# A helical minibinder against chorismate mutase

The surface this binder covers on a Rhizobiaceae chorismate mutase spans the end of one helix, a loop and the start of the next helix, with hydrophobic side chains flanked by charged ones. Every structure and effect described here comes from computation, not experiment.

Target sequence: MQKTAAECTTMADIRVEIDRIDHALMTLFAERWGYIERAAEIKRPLNLKADIPVRVTEVKQNARRNAIDLRLDPDFYEDLWARLVESAIAHERKLLGEDDAEI

Starting binder, 83 residues: SLEQQKQWINYDIQMIINGKKALKKKGLSKKDRKIVKASIKDLKIELPPYIADYKADLKGGGGHHHHSKAAAKAAAKHHHHHQ

Co-folded model of the target and the binder:
Amino acid sequence: MQKTAAECTTMADIRVEIDRIDHALMTLFAERWGYIERAAEIKRPLNLKADIPVRVTEVKQNARRNAIDLRLDPDFYEDLWARLVESAIAHERKLLGEDDAEI
Amino acid sequence: SLEQQKQWINYDIQMIINGKKALKKKGLSKKDRKIVKASIKDLKIELPPYIADYKADLKGGGGHHHHSKAAAKAAAKHHHHHQ
Repeated sequence: MQKTAAECTTMADIRVEIDRIDHALMTLFAERWGYIERAAEIKRPLNLKADIPVRVTEVKQNARRNAIDLRLDPDFYEDLWARLVESAIAHERKLLGEDDAEI
Repeated sequence: SLEQQKQWINYDIQMIINGKKALKKKGLSKKDRKIVKASIKDLKIELPPYIADYKADLKGGGGHHHHSKAAAKAAAKHHHHHQ
């Protein structure tokens, strides 16, 4: 049975819950990755690029606002989402053939 | 912001143009044709109210204008699937 933070009385209790949360976060990142790949499939016949600057700005703003709303460090989470977006764009560029210098 | 609204409008218009061009190509797969048609259909529904809100915000200097529920929903829906 899961323990709330207040219910944890040992460091072992804490590590169990953190490891569970970290796995759940990774599961969500995997689901997010599926949408990134689907986005490339949709972009291809529409001849759209991986990088959409206005969307990058929105994603970062959303992360900052969400962090504020949840009483988390907004600078840190904006930076984190910037890194996630960079990874997503790099993957989409690969899938869309934008990085193919051998042509 | 007004600049973000403008950039999305321009991106959406380019998507419609690209989609119409793609539908004219011979050899477009059945899967890709379905994707393109769905994208154009969605934009035809969502883009007009989004443009109307942008024009209203531009004239009002970014004041407290209540956007239609459809325009706000279209903006959120349109932008989530790219990242």

Along the binder's first helix, Q4, Q7 and W8 meet target V54, Y11 and M15 cover target L48, and N18 hydrogen-bonds to the backbone of target L46. The second helix lies against target I42, P45 and L46, and the third reaches target I52, R55 and E58. Each variant is compared with the parent sequence, the best design up to that point.

## Around target P45 and L46

According to the prediction, the I35E+H79D variant binds far worse than the parent sequence. Binder I35 normally rests against target I42 and P45, and H79 against target R55 and E58. The variant cannot be placed reliably. One new carboxylate would face hydrophobic residues and the other a glutamate, so either could be responsible.

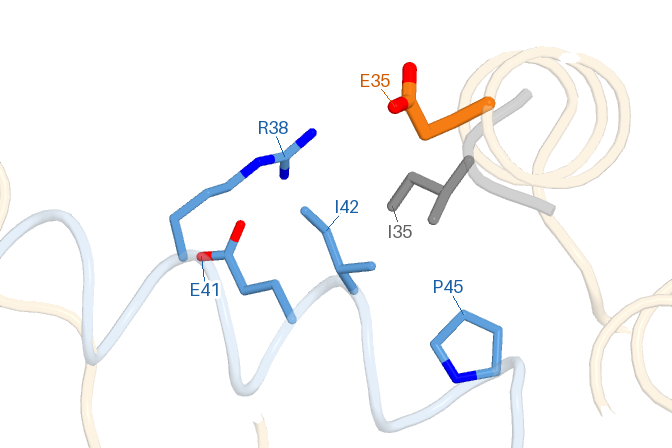
I35E overlaid on the parent's pose near target I42 and P45, with the old side chain gray, the new one orange and target residues blue. These views use one predicted model apiece and draw its polar contacts as dashes; some don't hold up in repeat predictions, and the text doesn't count them.

Next comes I13K+S39V+K41A, and the result is a tighter predicted binder. Where S39 only grazes target I42 and L46, valine settles against L46, while binder M15 loses its contact with that leucine. Positions 13 and 41 make no lasting contact before or after. Hydrophobic packing by V39 is a plausible cause, though it is not isolated. All three swaps enter the parent sequence.

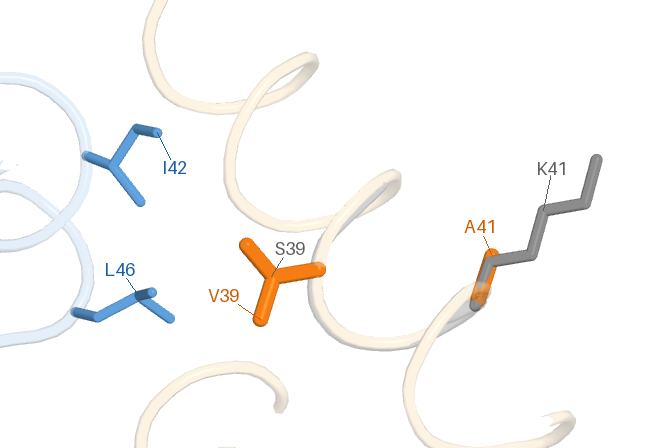
S39V and K41A, with target I42 and L46.

If the binder takes on N18E+V39G, its engagement will likely be severely impaired. No dependable binding arrangement emerges. Glutamate lacks the amide donor that N18 offers the backbone of target L46, and glycine removes the packing against that leucine, so both ways of holding it are probably compromised.

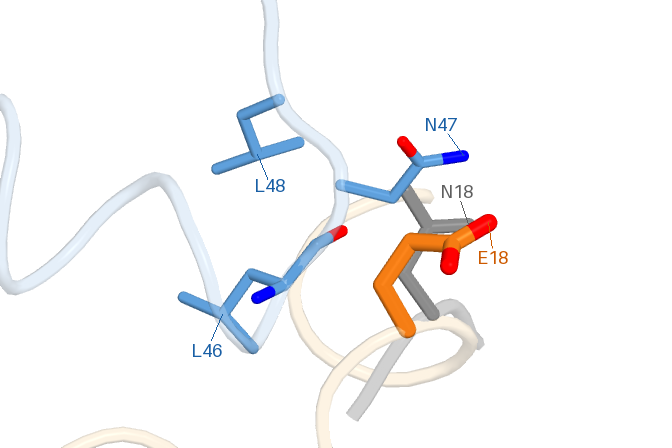
N18E beside target L46, N47 and L48.

Introduced into this binder, N18D+K31M greatly weakens predicted binding. D18 loses the hydrogen bond and only brushes target L46, although binder M15 regains contact there. M31 gives up the lysine's glancing contact with target E41. Aspartate keeps asparagine's shape but not its donor, which suggests that the hydrogen bond matters.

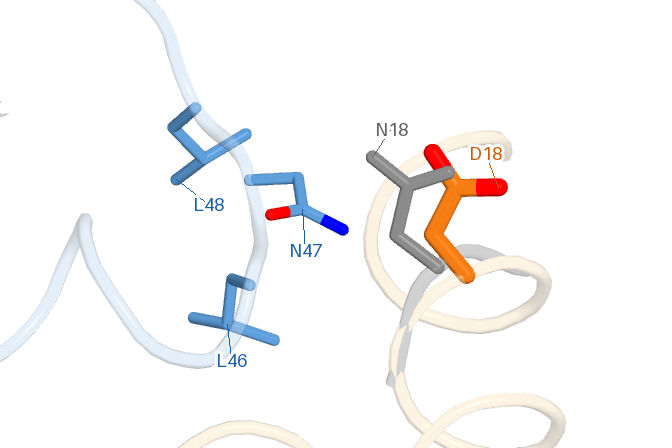
N18D beside target L46, N47 and L48.

## The target loop and its flanks

The Y11V+A22Y+I35L variant is predicted to bind much worse than the parent sequence. Binder Y11 covers target L48 and I52, whereas valine scarcely reaches I52 and V54. The binder shifts: Y22 now leans on target P45 and M15 on L46, but D32 and L35 lose P45, with L35 retaining I42. The new contacts apparently cannot offset the losses.

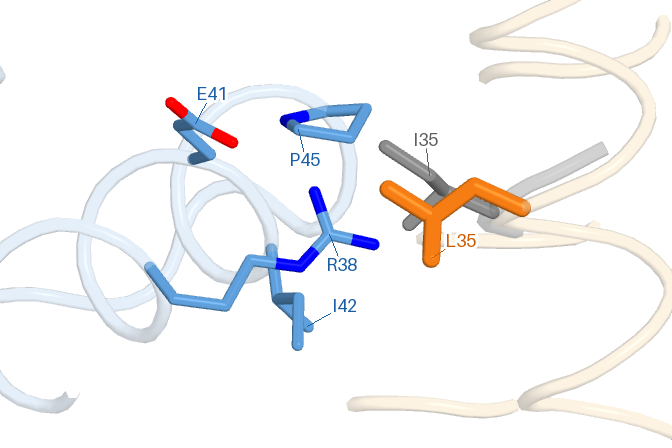
I35L among target R38, E41, I42 and P45.

With N18A+G19Y+V36I, the modelled result is a far looser binder. In the parent, N18 bonds to target L46, G19 sits just within reach of it, and V36 touches both it and P45. The variant has no trustworthy placement, but alanine cannot supply the side-chain bond, and the larger residues may crowd the site.

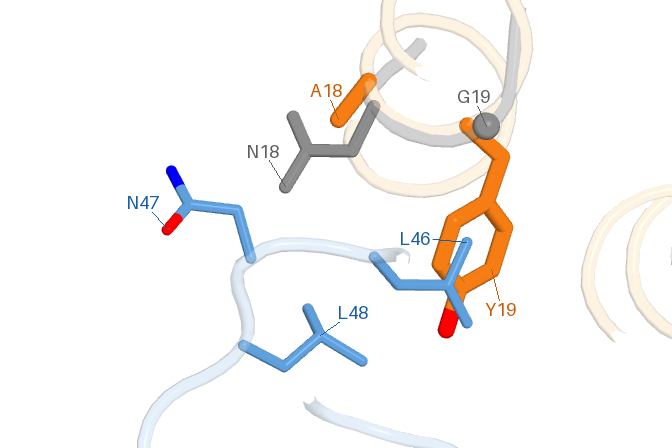
N18A and G19Y overlaid on the parent's pose, with target L46, N47 and L48.

Should the binder acquire W8I+G19A+A70S, its engagement is expected to weaken. W8 spans target V54, R55 and E58 and hydrogen-bonds to E58; isoleucine keeps only V54. Position 19 still skims target L46 and position 70 stays out of contact, so the missing indole is the likeliest cause.

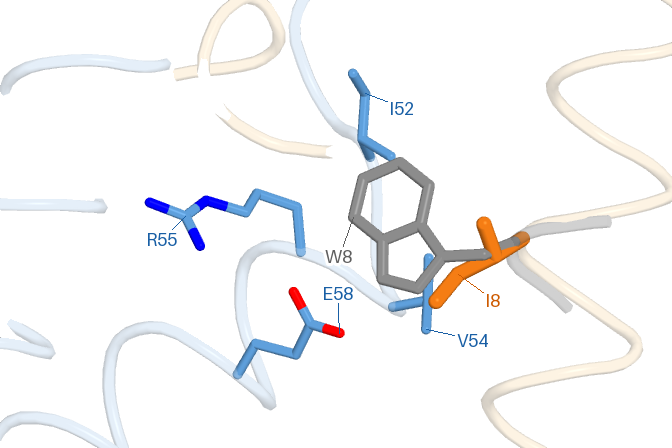
W8I facing target I52, V54, R55 and E58.

Introducing Y11A+A22M sharply impairs computed binding. Alanine removes the ring that covers target L48 and I52, while methionine adds bulk where A22 just reaches target P45. The complex is too uncertain to show which matters more.

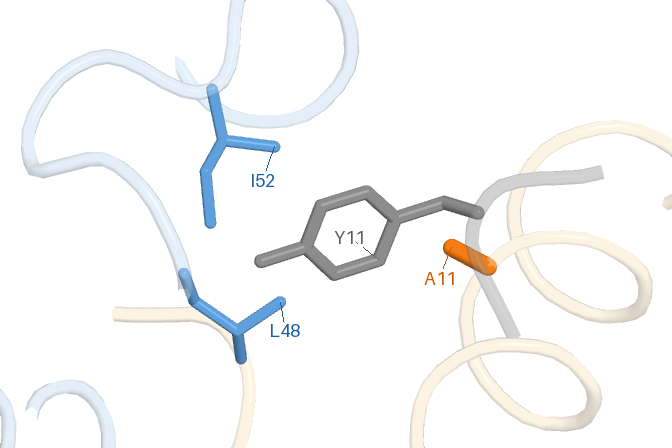
Y11A with target L48 and I52.

By the prediction, M15V+A38N binds better than the parent sequence. M15 contacts target L48 alone, whereas valine engages both L46 and L48, although binder Y11 gives up L48. Position 38 has no persistent contact either way. A compact, branched side chain may fit this leucine pair better. Both swaps are carried forward.

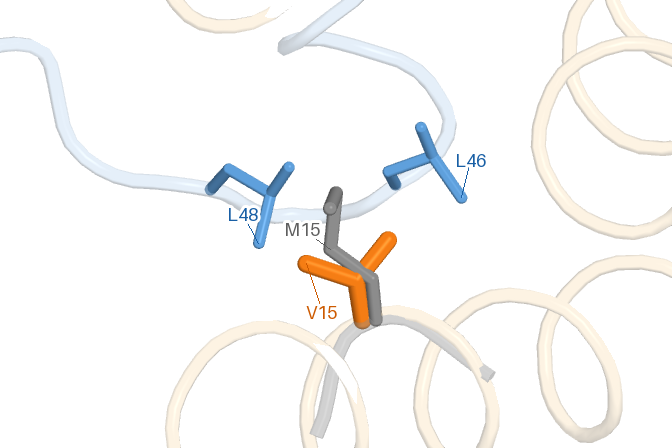
M15V with target L46 and L48.

## The binder's tail and the edges of the site

For Q7M+V15L+H82W, the prediction is a much looser binder. M7 still meets target V54, and L15 still meets L46 and L48. H82 lightly touches target K43 and I52, and tryptophan adds only faint contacts with A39 and E92. These contacts do not explain so large a loss.

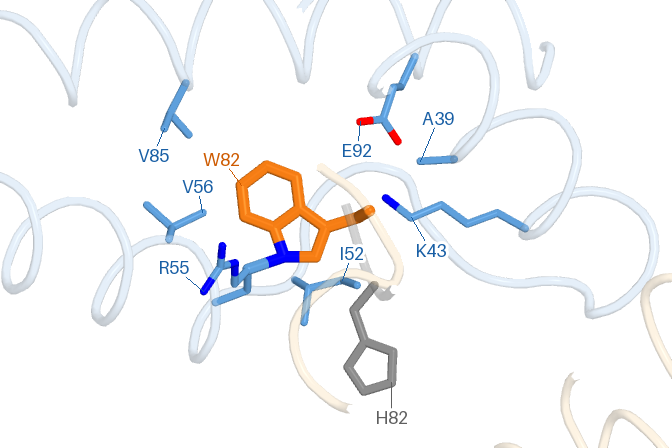
H82W near target A39, K43, I52 and E92, with the parent binder overlaid on the new pose.

If the binder adopts Y11W+D32M+Q83R, its engagement is expected to suffer badly. W11 keeps target I52 and recovers L48, and M32 stays against P45. Residue 83 leaves target R55 and hydrogen-bonds to the backbone of A50, bringing its new positive charge close to target K43. That repulsion may contribute, though the other swaps could too.

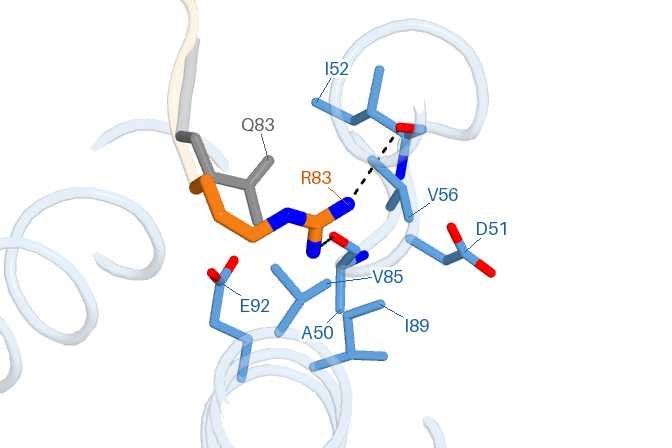
Q83R near target A50, D51, I52 and E92.

Placed in this binder, K31L+Q83I reduces predicted binding. L31 removes a positive charge near target R38 but makes no stable contact, and I83 lies against target R55 as glutamine does. The contacts offer no clear reason for the decline.

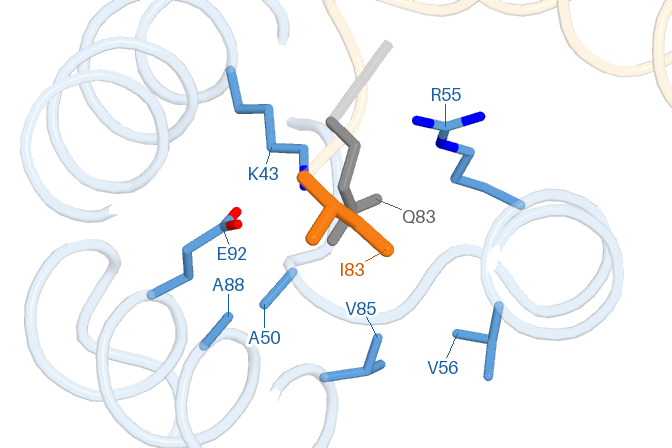
Q83I near target K43, A50 and R55.

## Along the binder's first helix and across to target P45

The Q7F+W8R variant is computed to bind far worse than the parent sequence. F7 keeps the contact with target V54. R8 forms a salt bridge to target E58 but loses tryptophan's packing across I52, V54, R55 and E58, and binder H79 also loses E58. A charge pair seems a poor substitute for the broad ring.

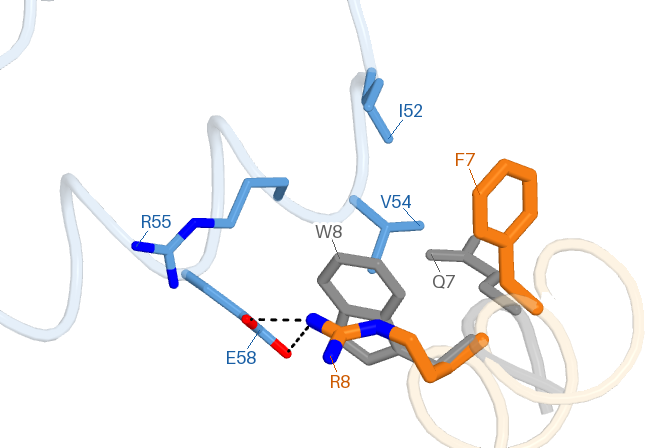
W8R and Q7F with target I52, V54, R55 and E58.

Turning to Q4N+N18I+L28G, we get a far looser predicted binder. The shorter N4 keeps target V54 but loses the hydrogen bond to Q61. I18 trades the backbone bond to target L46 for packing, and G28 drops a slight contact with P45. Elsewhere, binder W8 loses target I52 and V15 loses L46, while I35 regains P45 and K31 moves away from R38. The lost hydrogen bonds may have steadied both ends of the helix.

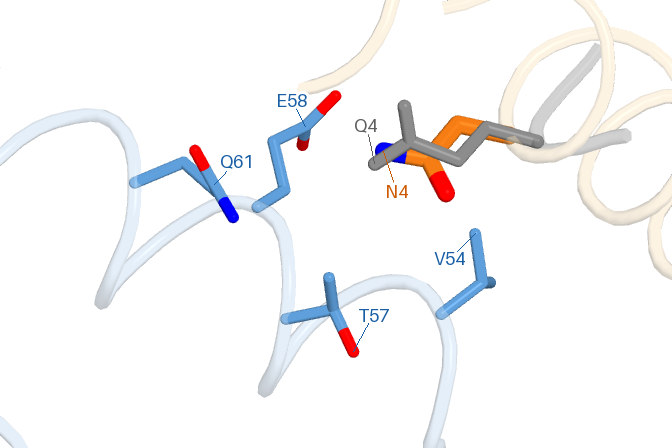
Q4N near target V54, T57, E58 and Q61.

Given W8I+N18T+I35E, the binder's engagement is predicted to fall steeply. The swaps remove the indole lying over target V54 and E58, shorten the residue bonded to target L46, and put a charge where I35 meets target I42. Each could hurt, but no reliable complex emerges to separate them.

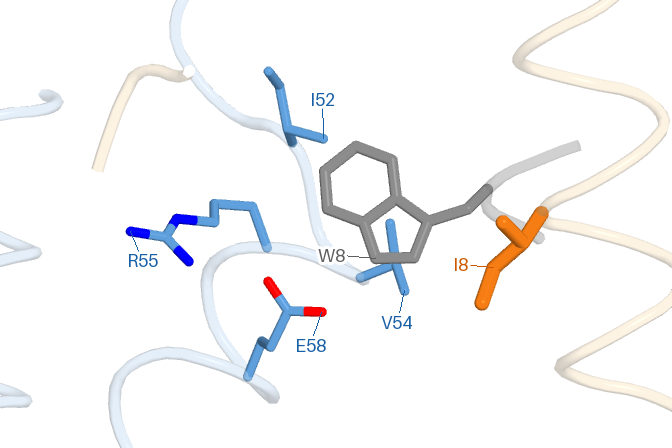
W8I overlaid on the parent's pose, with target I52, V54, R55 and E58.

When introduced, Y11G+L28S+D32L strongly impairs modelled binding. In the parent, Y11 rests on target I52, while D32 and, marginally, L28 touch target P45. The variant's position is unresolved. Glycine removes the ring and may also destabilize the helix.

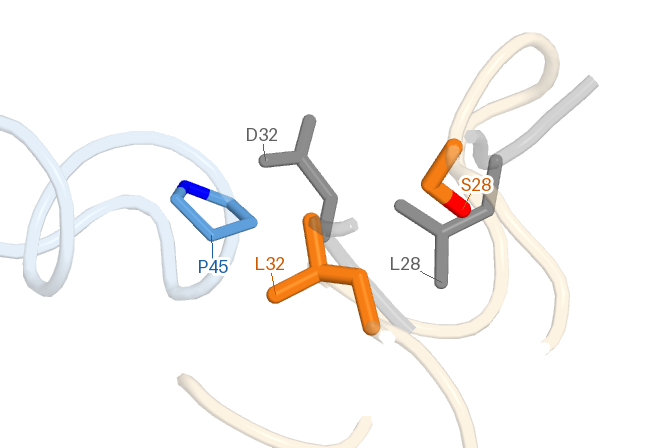
D32L and L28S overlaid on the parent's pose beside target P45.

## The whole interface

The best design is the starting sequence with I13K+M15V+A38N+S39V+K41A. It is predicted to bind far better than the start, with a confidently modelled interface.

Final sequence: SLEQQKQWINYDKQVIINGKKALKKKGLSKKDRKIVKNVIADLKIELPPYIADYKADLKGGGGHHHHSKAAAKAAAKHHHHHQ

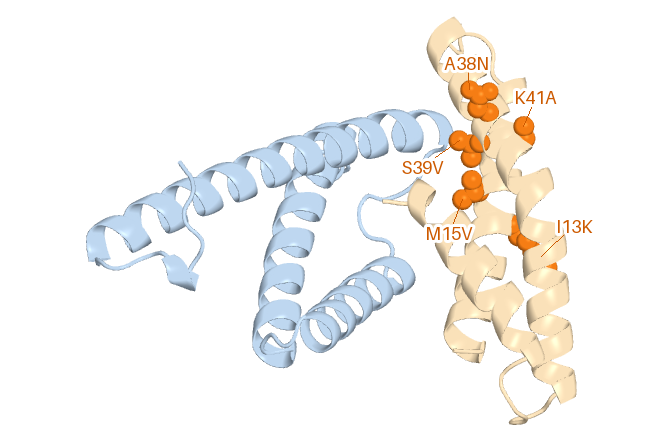
The final complex, with the target pale blue, the binder pale orange and side chains that differ from the start as orange spheres.

The predictions favor compact hydrophobic side chains around the target's leucines: binder V15 against L46 and L48, and V39 against L46, with I35 and V36 covering target I42 and P45. They also favor keeping binder W8 across target I52, V54, R55 and E58, and Y11 on target I52. The preferred polar anchors are amides, N18 for the backbone of target L46 and, more tentatively, Q4 for target Q61.

The predictions disfavor shrinking either aromatic residue, replacing N18, putting an acid at binder position 35 and, possibly, bringing positive charge near target K43. Extra hydrophobic bulk at the edges brings no evident benefit. Because every variant combines swaps, these preferences are inferences, firmest where the pattern recurs, at binder W8, Y11 and N18.